# Editing a minibinder against an Acidobacteriota HPt domain-containing protein

The target is an HPt domain-containing protein from Acidobacteriota.

Target sequence: MATDPDSGLRGEDPADSRLDLDVMDQLLGLDDGEVGLLEEMLGLYKEDTPGRIEAIGVALAEGDMAEMADVAHAVKGSAGTMGAPKVRAVAALLEGGGRQGKWEAPAGELLERLKAAYGESVAALEAFVAARKAG

Starting binder: MSRSARRLMIAIKLLFEMLENLEDDAAVEFVKKVLKRLIPKLDPEDREEVSKKYEEKLKKGDEKRKKRKAKQ

Structure prediction before any mutation:
């Protein structure tokens, strides 16, 4: 099943739309149902991403669209690797806006959506890990 | 080899495939950081061989990405 941007949510739980379940299945399958790899990756994601989001905000305030786009690109890459499609999608919109001047929404609005999506992604990833540790 | 050590090696090998085949430079940088956290967890006797394989996979991946950009 391809990840189609227009496919919407899997099931009715909003948490499902916060995670790419194909990515989660791949990471779990590698670790024989354990979450050790995912926990290591989540740790790094949480270490790096808040500072990158802040840097996007600073670059926007300074009018440095190239820097903003470069940082958004980094967020997009890590979010995609973590299976966080909302974060990846909003970061891609910020990157595209900064590189091409084609804004689907005002940059400040996209930055606020990025912050919210990041918080949701961490909560969903932590819940996913906790559920697997409980058995 | 313990079950935990075997799983770590398997995880590293898949991350090597991602390192070689990912198209997005930012995703590659994230995978490199994950590998830098995981390789030191290997038993010492495995680290040298795995570190050599890391460099090989990164080089192959960098070459593939460079060729892809050159075709644009």
């Amino acid at each position: 099943m391809a990840t189609d941007p227009d496919s919407g949510l899997r099931g009715e739980d909003p948490a499902d739309s916060r995670l790419d379940l194909d990515v989660m299945d791949q990471l779990l399958g590698l670790d024989d149902g354990e979450v050790g790899l995912l926990e290591e990756m989540l740790g790094l994601y949480k270490e790096d991403t808040p500072g990158r989001i802040e840097a996007i905000g600073v670059a926007l305030a300074e009018g440095d669209m190239a820097e903003m786009a470069d940082v958004a690109h980094a967020v997009k890459g890590s979010a995609g690797t973590m299976g966080a499609p909302k974060v990846r999608a909003v970061a891609a919109l910020l990157e595209g806006g900064g590189r091409q001047g084609k804004w689907e929404a005002p940059a400040g609005e996209l930055l606020e959506r990025l912050k919210a999506a990041y918080g949701e992604s961490v909560a969903a990833l932590e819940a996913f890990v906790a559920a697997r540790k409980a058995g | 080899m313990s079950r935990s050590a075997r799983r770590l090696m398997i995880a590293i090998k898949l991350l090597f495939e991602m390192l070689e085949n990912l198209e997005d430079d930012a995703a590659v940088e994230f995978v490199k950081k994950v590998l830098k956290r995981l390789i030191p967890k290997l038993d010492p006797e495995d680290r040298e061989e795995v570190s050599k394989k890391y460099e090989e996979k990164l080089k192959k991946g960098d070459e593939k990405r460079k060729k892809r950009k050159a075709k644009q």

Every structure and binding outcome here comes from prediction, and none has been measured.

## Trial 1: A11T

A11, in the binder's first helix, rests against target L37. With A11T, the predicted hold of the binder on the target tightens greatly, and this design becomes the running best.

T11 keeps the L37 contact and also reaches target E40, so the larger side chain probably fills space that alanine leaves open. Further along the helix, binder L14 picks up target D31, and binder M18 meets target L27 and M41. Binder R7 loses its salt bridge to target D32.

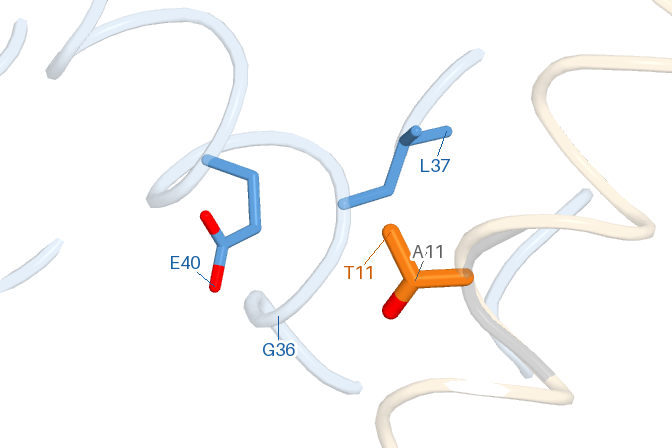
A11T near target G36, L37 and E40, with the old binder laid onto the new pose, the old side chain gray, the new one orange and target residues blue. The close-ups each come from a single predicted structure, whose polar contacts are dashed; the text follows the consensus of the predictions, so the two can differ.

## Trial 2: L14P+L15Q+A27S

Binder L14 lies against target L30, D31 and L37, and binder L15 against target L37 and M41. A27, in the second helix, only grazes target G77 and T81. Predicted target binding is sharply diminished in the triple mutant, which is discarded.

No reliable pose emerges. Proline may disrupt the first helix, and glutamine brings a polar group to a hydrophobic patch, but the three effects cannot be separated.

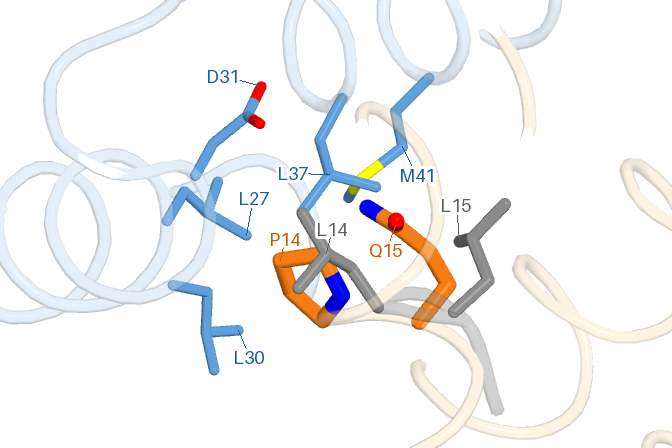
L14P and L15Q near target L30, D31, L37 and M41, with the variant laid onto the earlier pose.

## Trial 3: M18E+K41M

Binder M18 contacts target L27 and M41, while binder K41 brushes target E40. The probable effect of M18E+K41M is a severe impairment of binding, so the running best stays.

The binder cannot be placed with confidence. A carboxylate among hydrophobic side chains is a plausible cause, although M18E is not tested alone.

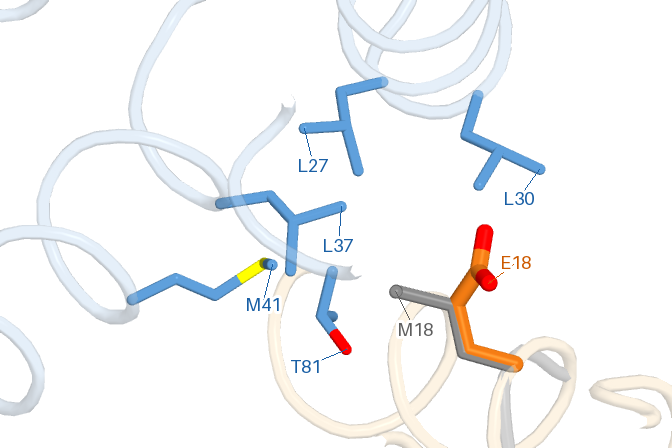
M18E near target L27, L30 and M41, with the variant laid onto the earlier pose.

## Trial 4: L14I+A27L

These edits replace the binder leucine touching target L30, D31 and L37, and the alanine just reaching target G77 and T81. In comparison to the running best, the variant shows a large predicted loss of affinity and is dropped.

Its pose is uncertain. Both edits preserve hydrophobicity, which points to shape: isoleucine branches closer to the backbone, and leucine needs more room than alanine.

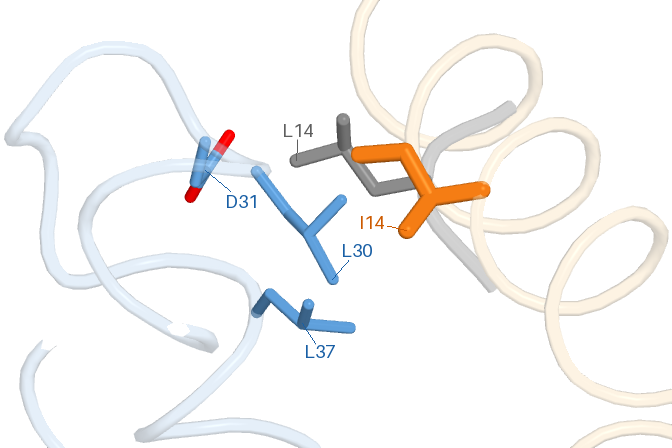
L14I beside target L30, D31 and L37.

## Trial 5: L15Q+R37K+L38F

Binder L15 covers target L37 and M41. In the second helix, R37 lies on target L44 and forms a salt bridge with target E47, and L38 leans on target E40. The variant is expected to lose much of its affinity and is not kept.

There is no dependable pose to inspect. L15Q recurs from trial 2, casting suspicion on glutamine there, but lysine's shorter reach or phenylalanine's bulk could also contribute.

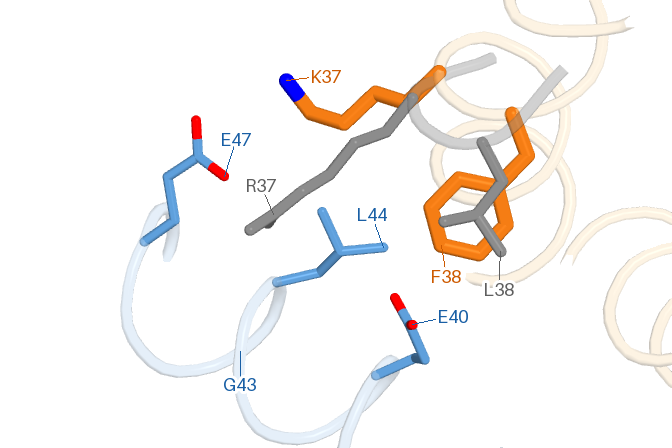
R37K and L38F beside target E40, L44 and E47.

## Trial 6: L14V+F30Q+V34A

Binder F30 sits in a pocket formed by target M41, L44, Y45, S78, T81 and M82. Binder V34 adjoins it on target M41 and L44, and binder L14 touches target L30, D31 and L37. On this prediction, the three edits would make binding far weaker, and they are rejected.

The prediction settles on no clear complex. Each edit removes nonpolar surface, so both helices probably lose packing at once.

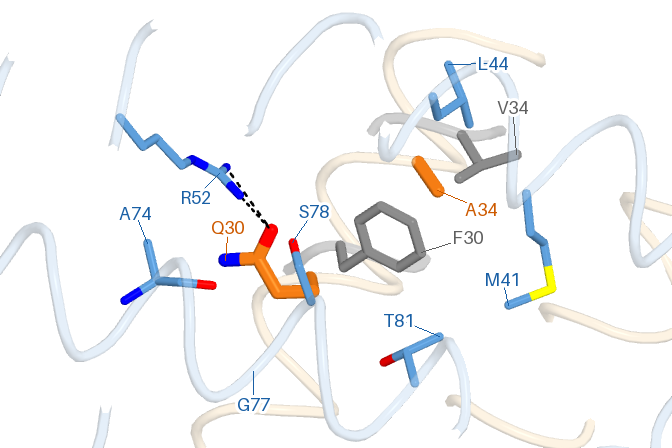
F30Q and V34A near target M41, L44, S78 and T81.

## Trial 7: L14W+F30Y+R37G

Here the edits fall on binder L14, beside target L30, D31 and L37; on F30, in the pocket; and on R37, over target L44 and E47. With all three, the modelled hold on the target loosens drastically, and the running best stands.

No trustworthy pose remains. Tryptophan may crowd its neighbours, tyrosine adds a hydroxyl to a largely nonpolar pocket, and glycine both removes a charge and favors helix poorly.

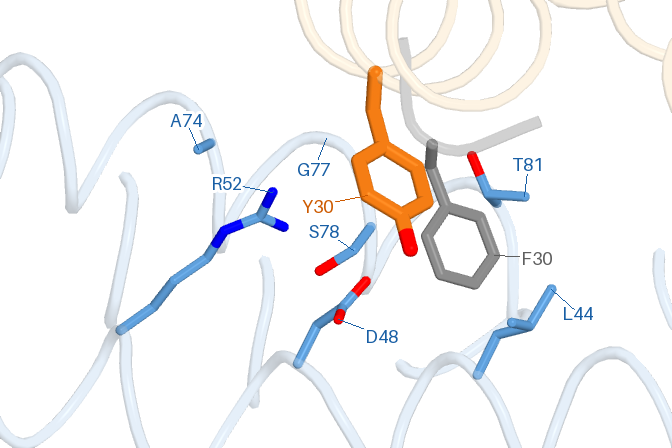
F30Y near target L44, A74, S78 and T81.

## Trial 8: D25E+K41Y

Binder D25, at the start of the second helix, hydrogen-bonds to target H73, and binder K41 lightly touches target E40. The double mutant has diminished predicted binding and is set aside.

Neither new residue keeps a steady target contact. Glutamate retains aspartate's charge, so the missing hydrogen bond suggests that side-chain length matters, though K41Y may share the cost.

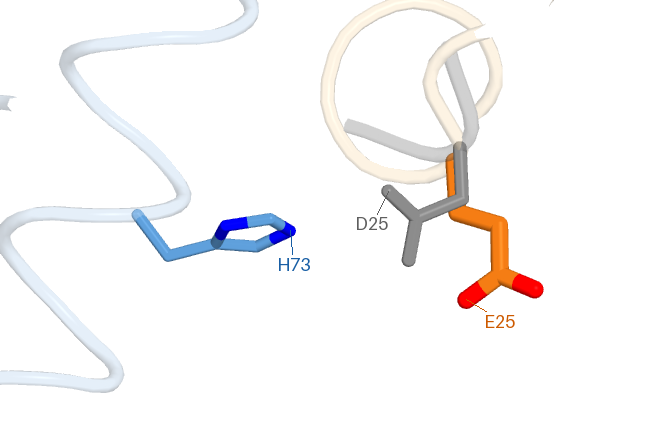
D25E beside target H73.

## Trial 9: R7Q+A27I+R37N

Binder R7 pairs with target E34, binder A27 skims target G77 and T81, and binder R37 contacts target L44 and pairs with E47. Together these edits are a probable impairment of binding and are not carried forward.

The pose shifts. Q7 only grazes target L30, D31 and D32, I27 settles on target G77, and N37 keeps target L44 but loses the salt bridge. Binder T11 gains hydrogen bonds and K41 a salt bridge, while L14 and M18 lose packing. Removing two positive charges plausibly hurts against this acidic surface.

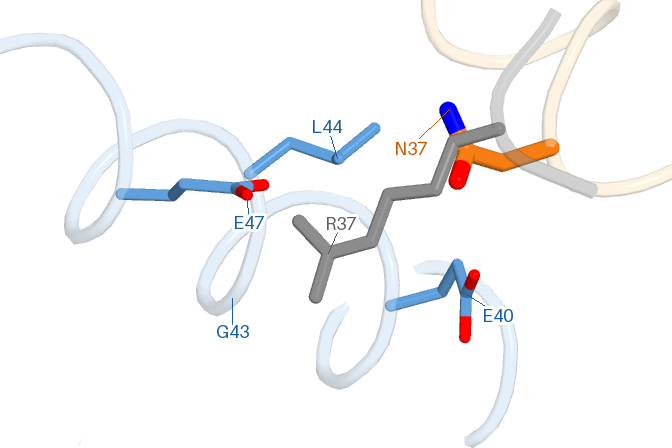
R37N beside target E40, L44 and E47.

## Trial 10: A26G

Binder A26 rests on target H73. In comparison to the running best, the binder carrying A26G shows a computed loss of affinity, so alanine stays.

G26 leaves H73 and makes only slight contact with target G77. This single edit suggests that one methyl group matters here, through packing, helix stability or both.

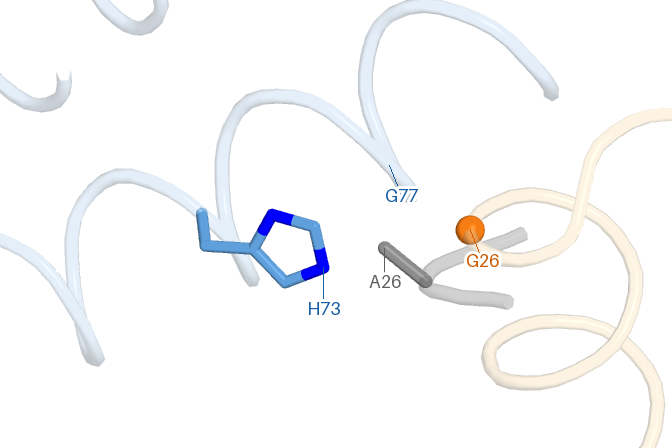
A26G beside target H73 and G77.

## Trial 11: D24N+F30Y

D24, in the loop before the binder's second helix, makes marginal contact with target G77, while F30 fills the pocket. The variant is predicted to lose a great deal of affinity and is discarded.

As in trial 7, tyrosine at position 30 accompanies an unresolved pose. A poorly accommodated hydroxyl is the likelier explanation, but D24N could also disturb the start of the helix.

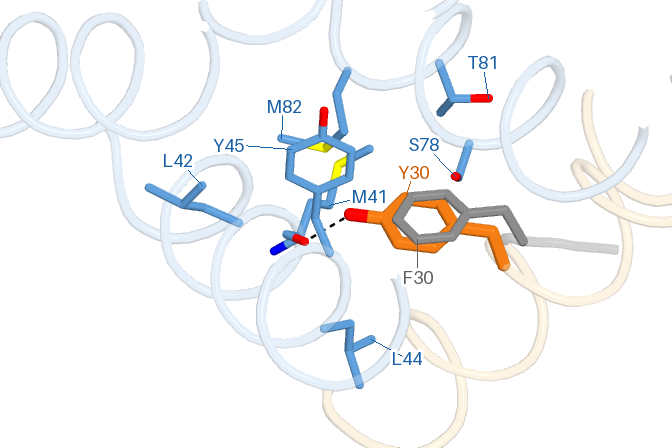
F30Y among target M41, L44, Y45, S78, T81 and M82.

## Trial 12: L14R+D46T

Binder L14 touches target L30, D31 and L37, whereas D46, in the third helix, has no stable target contact. On this prediction, L14R+D46T would make binding stronger, and the variant becomes the running best.

R14 still lies against target L30, and it adds hydrogen bonds to the backbone of target G29 and L30 and a salt bridge to target D32. Binder R7 regains D32, although binder M18 loses target L27 and M41. Arginine seems suited to this boundary between a leucine and an acidic loop, offering both a nonpolar stem and a charged tip. T46 stays off the target, but an indirect contribution cannot be excluded.

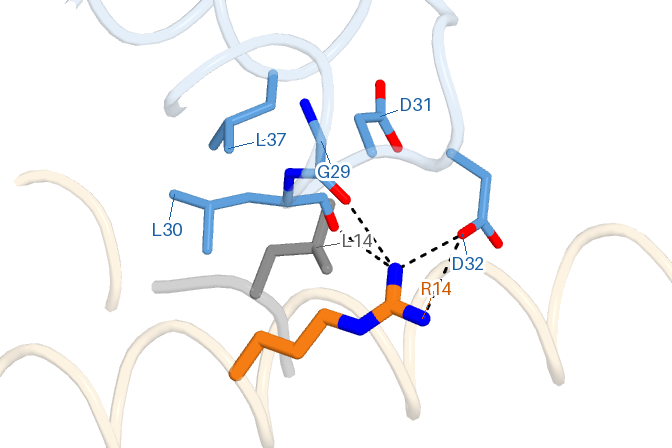
L14R beside target G29, L30, D31, D32 and L37.

## Trial 13: K41H

In the running best, binder K41 now forms a salt bridge with target E40. With K41H, the predicted hold on the target is essentially unchanged, and lysine is retained.

H41 makes no lasting target contact. The salt bridge therefore appears to add little, perhaps because it lies at the edge of the interface.

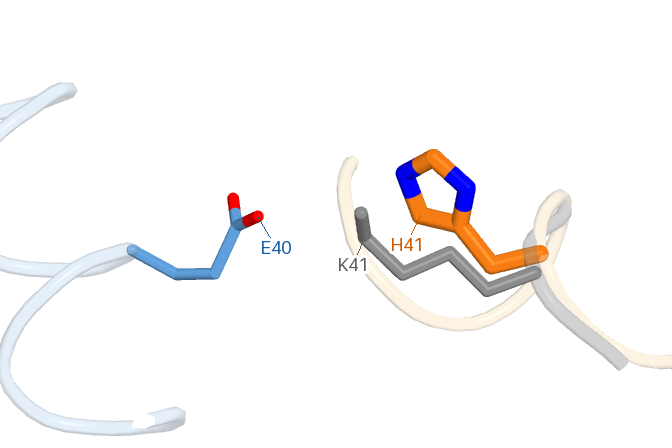
K41H beside target E40.

## Trial 14: R14F+K33Q+R37W

Binder R14 engages target G29, L30 and D32. Binder K33 pairs with target D48, close to the like-charged target R52, and binder R37 pairs with target E40 and E47; both also rest on target L44. Predicted binding of this mutant is greatly diminished, and it is dropped.

The complex has no well-defined pose. Three positive charges facing acidic partners disappear together, and the added aromatic surface apparently cannot compensate.

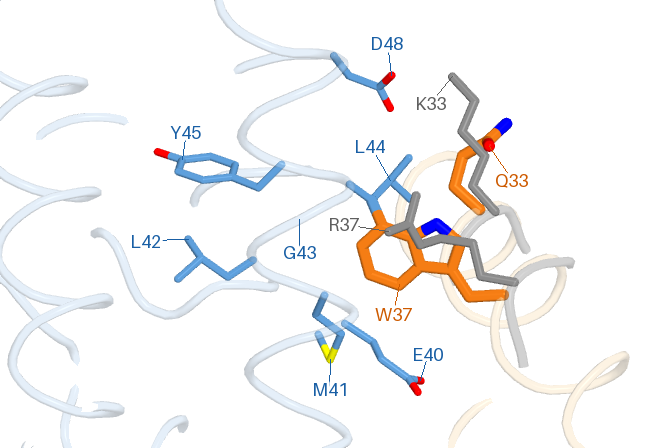
R37W and K33Q near target E40, L44 and D48.

## Trial 15: L15K

Binder L15 now contacts only target L37. L15K is a probable impairment of binding, and a large one, so the running best stays.

This single edit is enough to leave the binder without a reliable pose. Lysine probably forces a charge into the hydrophobic patch around target L37. The two glutamine variants are consistent with this site rejecting long polar side chains.

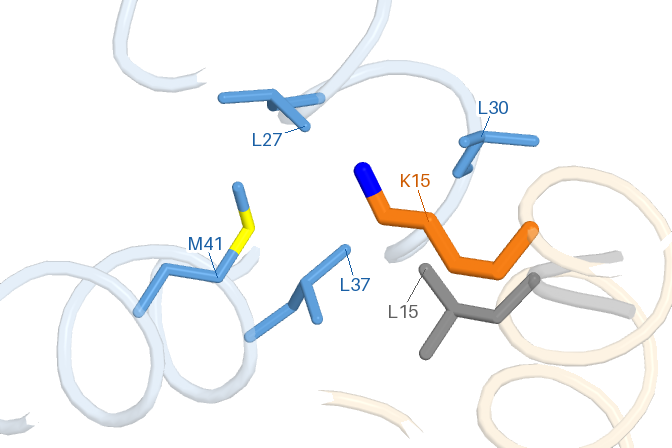
L15K near target L27, L30, L37 and M41.

## Trial 16: L15T+M18F

Binder L15 rests on target L37, and binder M18 now only brushes target L30 and T81. In comparison to the running best, the binder carrying L15T+M18F shows a predicted gain in affinity and takes its place.

F18 spreads across target Q26, L27, L30 and T81, while T15 just reaches target L30 and L37. Binder T11 gains packing on target D31, though it and R14 each lose a hydrogen bond to the target backbone. The ring probably fills space that methionine used poorly, and threonine may be short enough to avoid burying its polar group deeply. Neither edit is tested alone.

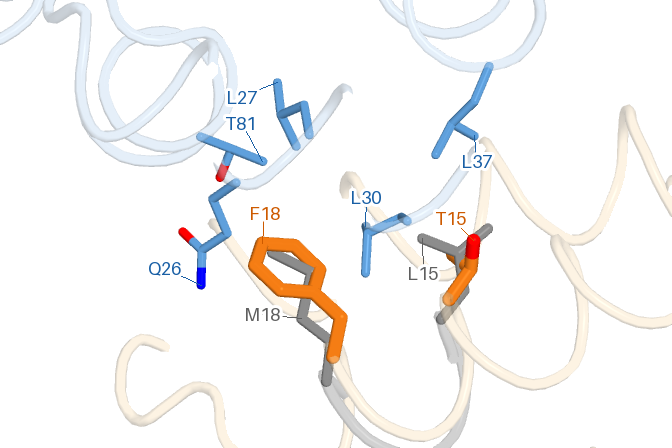
M18F and L15T beside target Q26, L27, L30, L37 and T81.

## Trial 17: T15V+F30L

Binder T15 lightly touches target L30 and L37, and binder F30 contacts the whole pocket. The T15V+F30L variant is expected to lose affinity and is not kept.

V15 packs against target L37. Leucine at binder position 30 keeps target L44, T81 and M82 but misses M41, Y45 and S78. Binder A26 and V34 gain contacts, while D25 loses its hydrogen bond to target H73. An underfilled pocket is the likeliest cause, although valine's effect is not isolated.

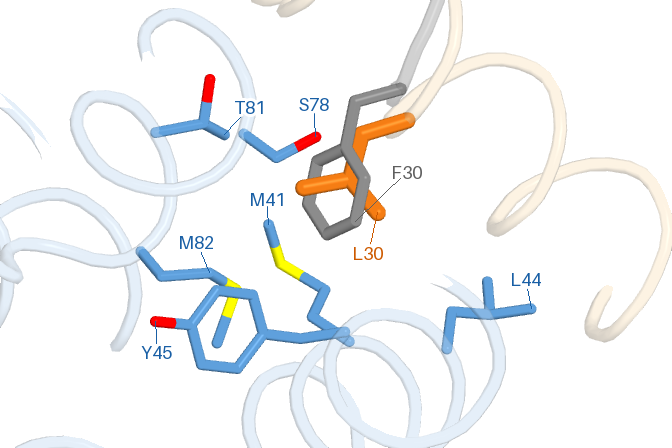
F30L among target M41, L44, Y45, S78, T81 and M82.

## Trial 18: R7K+F18L+D25K

Binder R7 skims target D31, D32 and E34, binder F18 covers target Q26, L27, L30 and T81, and binder D25 hydrogen-bonds to target H73. On this prediction, the edits would make binding weaker, and the running best stands.

K7 forms a salt bridge with target E34, but L18 only grazes target Q26 and L30, and K25 has no steady partner. Binder T11 also slips off target D31. The lost packing and hydrogen bond apparently outweigh the new charge pair.

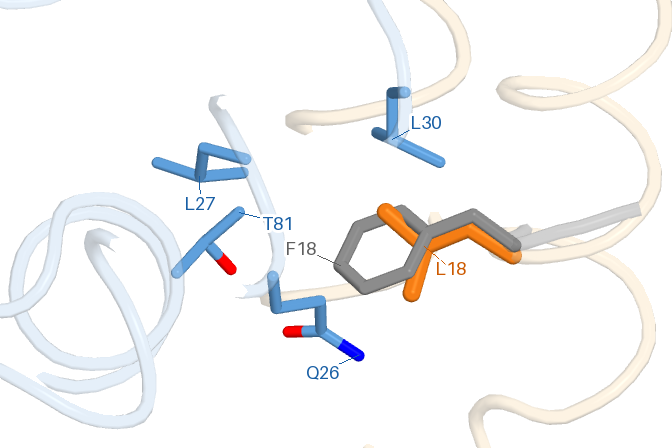
F18L beside target Q26, L27, L30 and T81.

## Trial 19: K41M+K53I+K71A

Binder K41 pairs with target E40, while K53 and K71, in the third helix, make no consistent target contact. With K41M+K53I+K71A, the predicted hold on the target tightens, and the variant becomes the running best.

M41 of the binder just touches target E40, I53 and A71 stay clear of the target, and binder R14 regains a hydrogen bond to the backbone of target L30. These contacts do not readily explain the gain. The tolerance of K41M here does suggest that M18E was the main problem in trial 3.

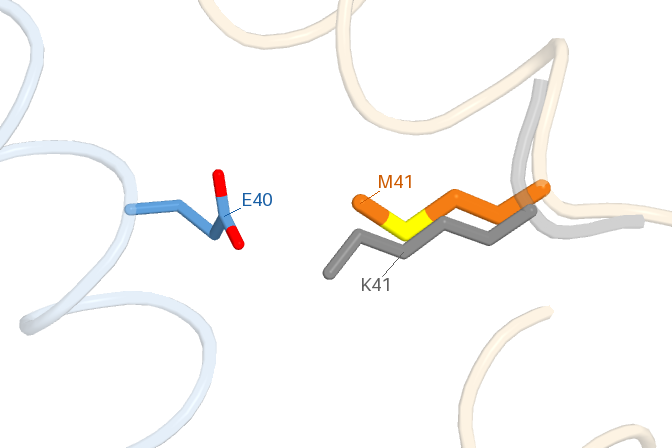
K41M beside target E40.

## The resulting design and what the target favors

The design from trial 19 is the best overall. It carries A11T+L14R+L15T+M18F+K41M+D46T+K53I+K71A, has a confidently modelled interface and is predicted to bind far better than the starting design.

Final binder: MSRSARRLMITIKRTFEFLENLEDDAAVEFVKKVLKRLIPMLDPETREEVSKIYEEKLKKGDEKRKKRKAAQ

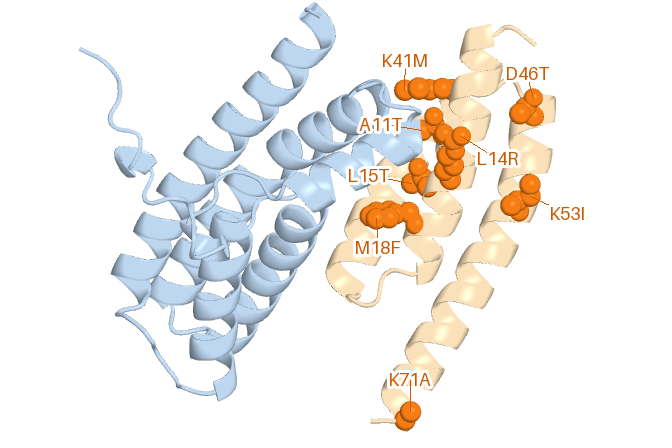
The final complex, with the target pale blue, the binder pale orange and the side chains that differ from the start as orange spheres.

The predictions favor a hydrophobic centre bordered by positive charges. On the binder's second helix, F30 fills the pocket of target M41, L44, Y45, S78, T81 and M82, supported by V34. Every variant with glutamine, tyrosine or leucine at position 30 fares worse, though always alongside other edits. Binder K33 and R37 meet the acidic rim at target D48, E40 and E47, and L38 rests on E40. At target H73, the predictions favor a short hydrogen-bonding aspartate at binder position 25 and alanine over glycine at 26.

On the first helix, they favor threonine over alanine at 11, against target D31 and L37, and arginines at 7 and 14, facing target D31 and D32. An aromatic ring at 18 appears to suit the patch formed by target Q26, L27, L30 and T81. Position 15 accommodates leucine or threonine, and the salt bridge from position 41 appears dispensable.

The clearest changes to avoid, on these predictions, are lysine at binder position 15 and glycine at 26, each unfavorable alone. Combined edits also argue against glutamine at 15, a negative charge at 18, bulky residues at 27 and the removal of several basic side chains that face the target's acidic residues.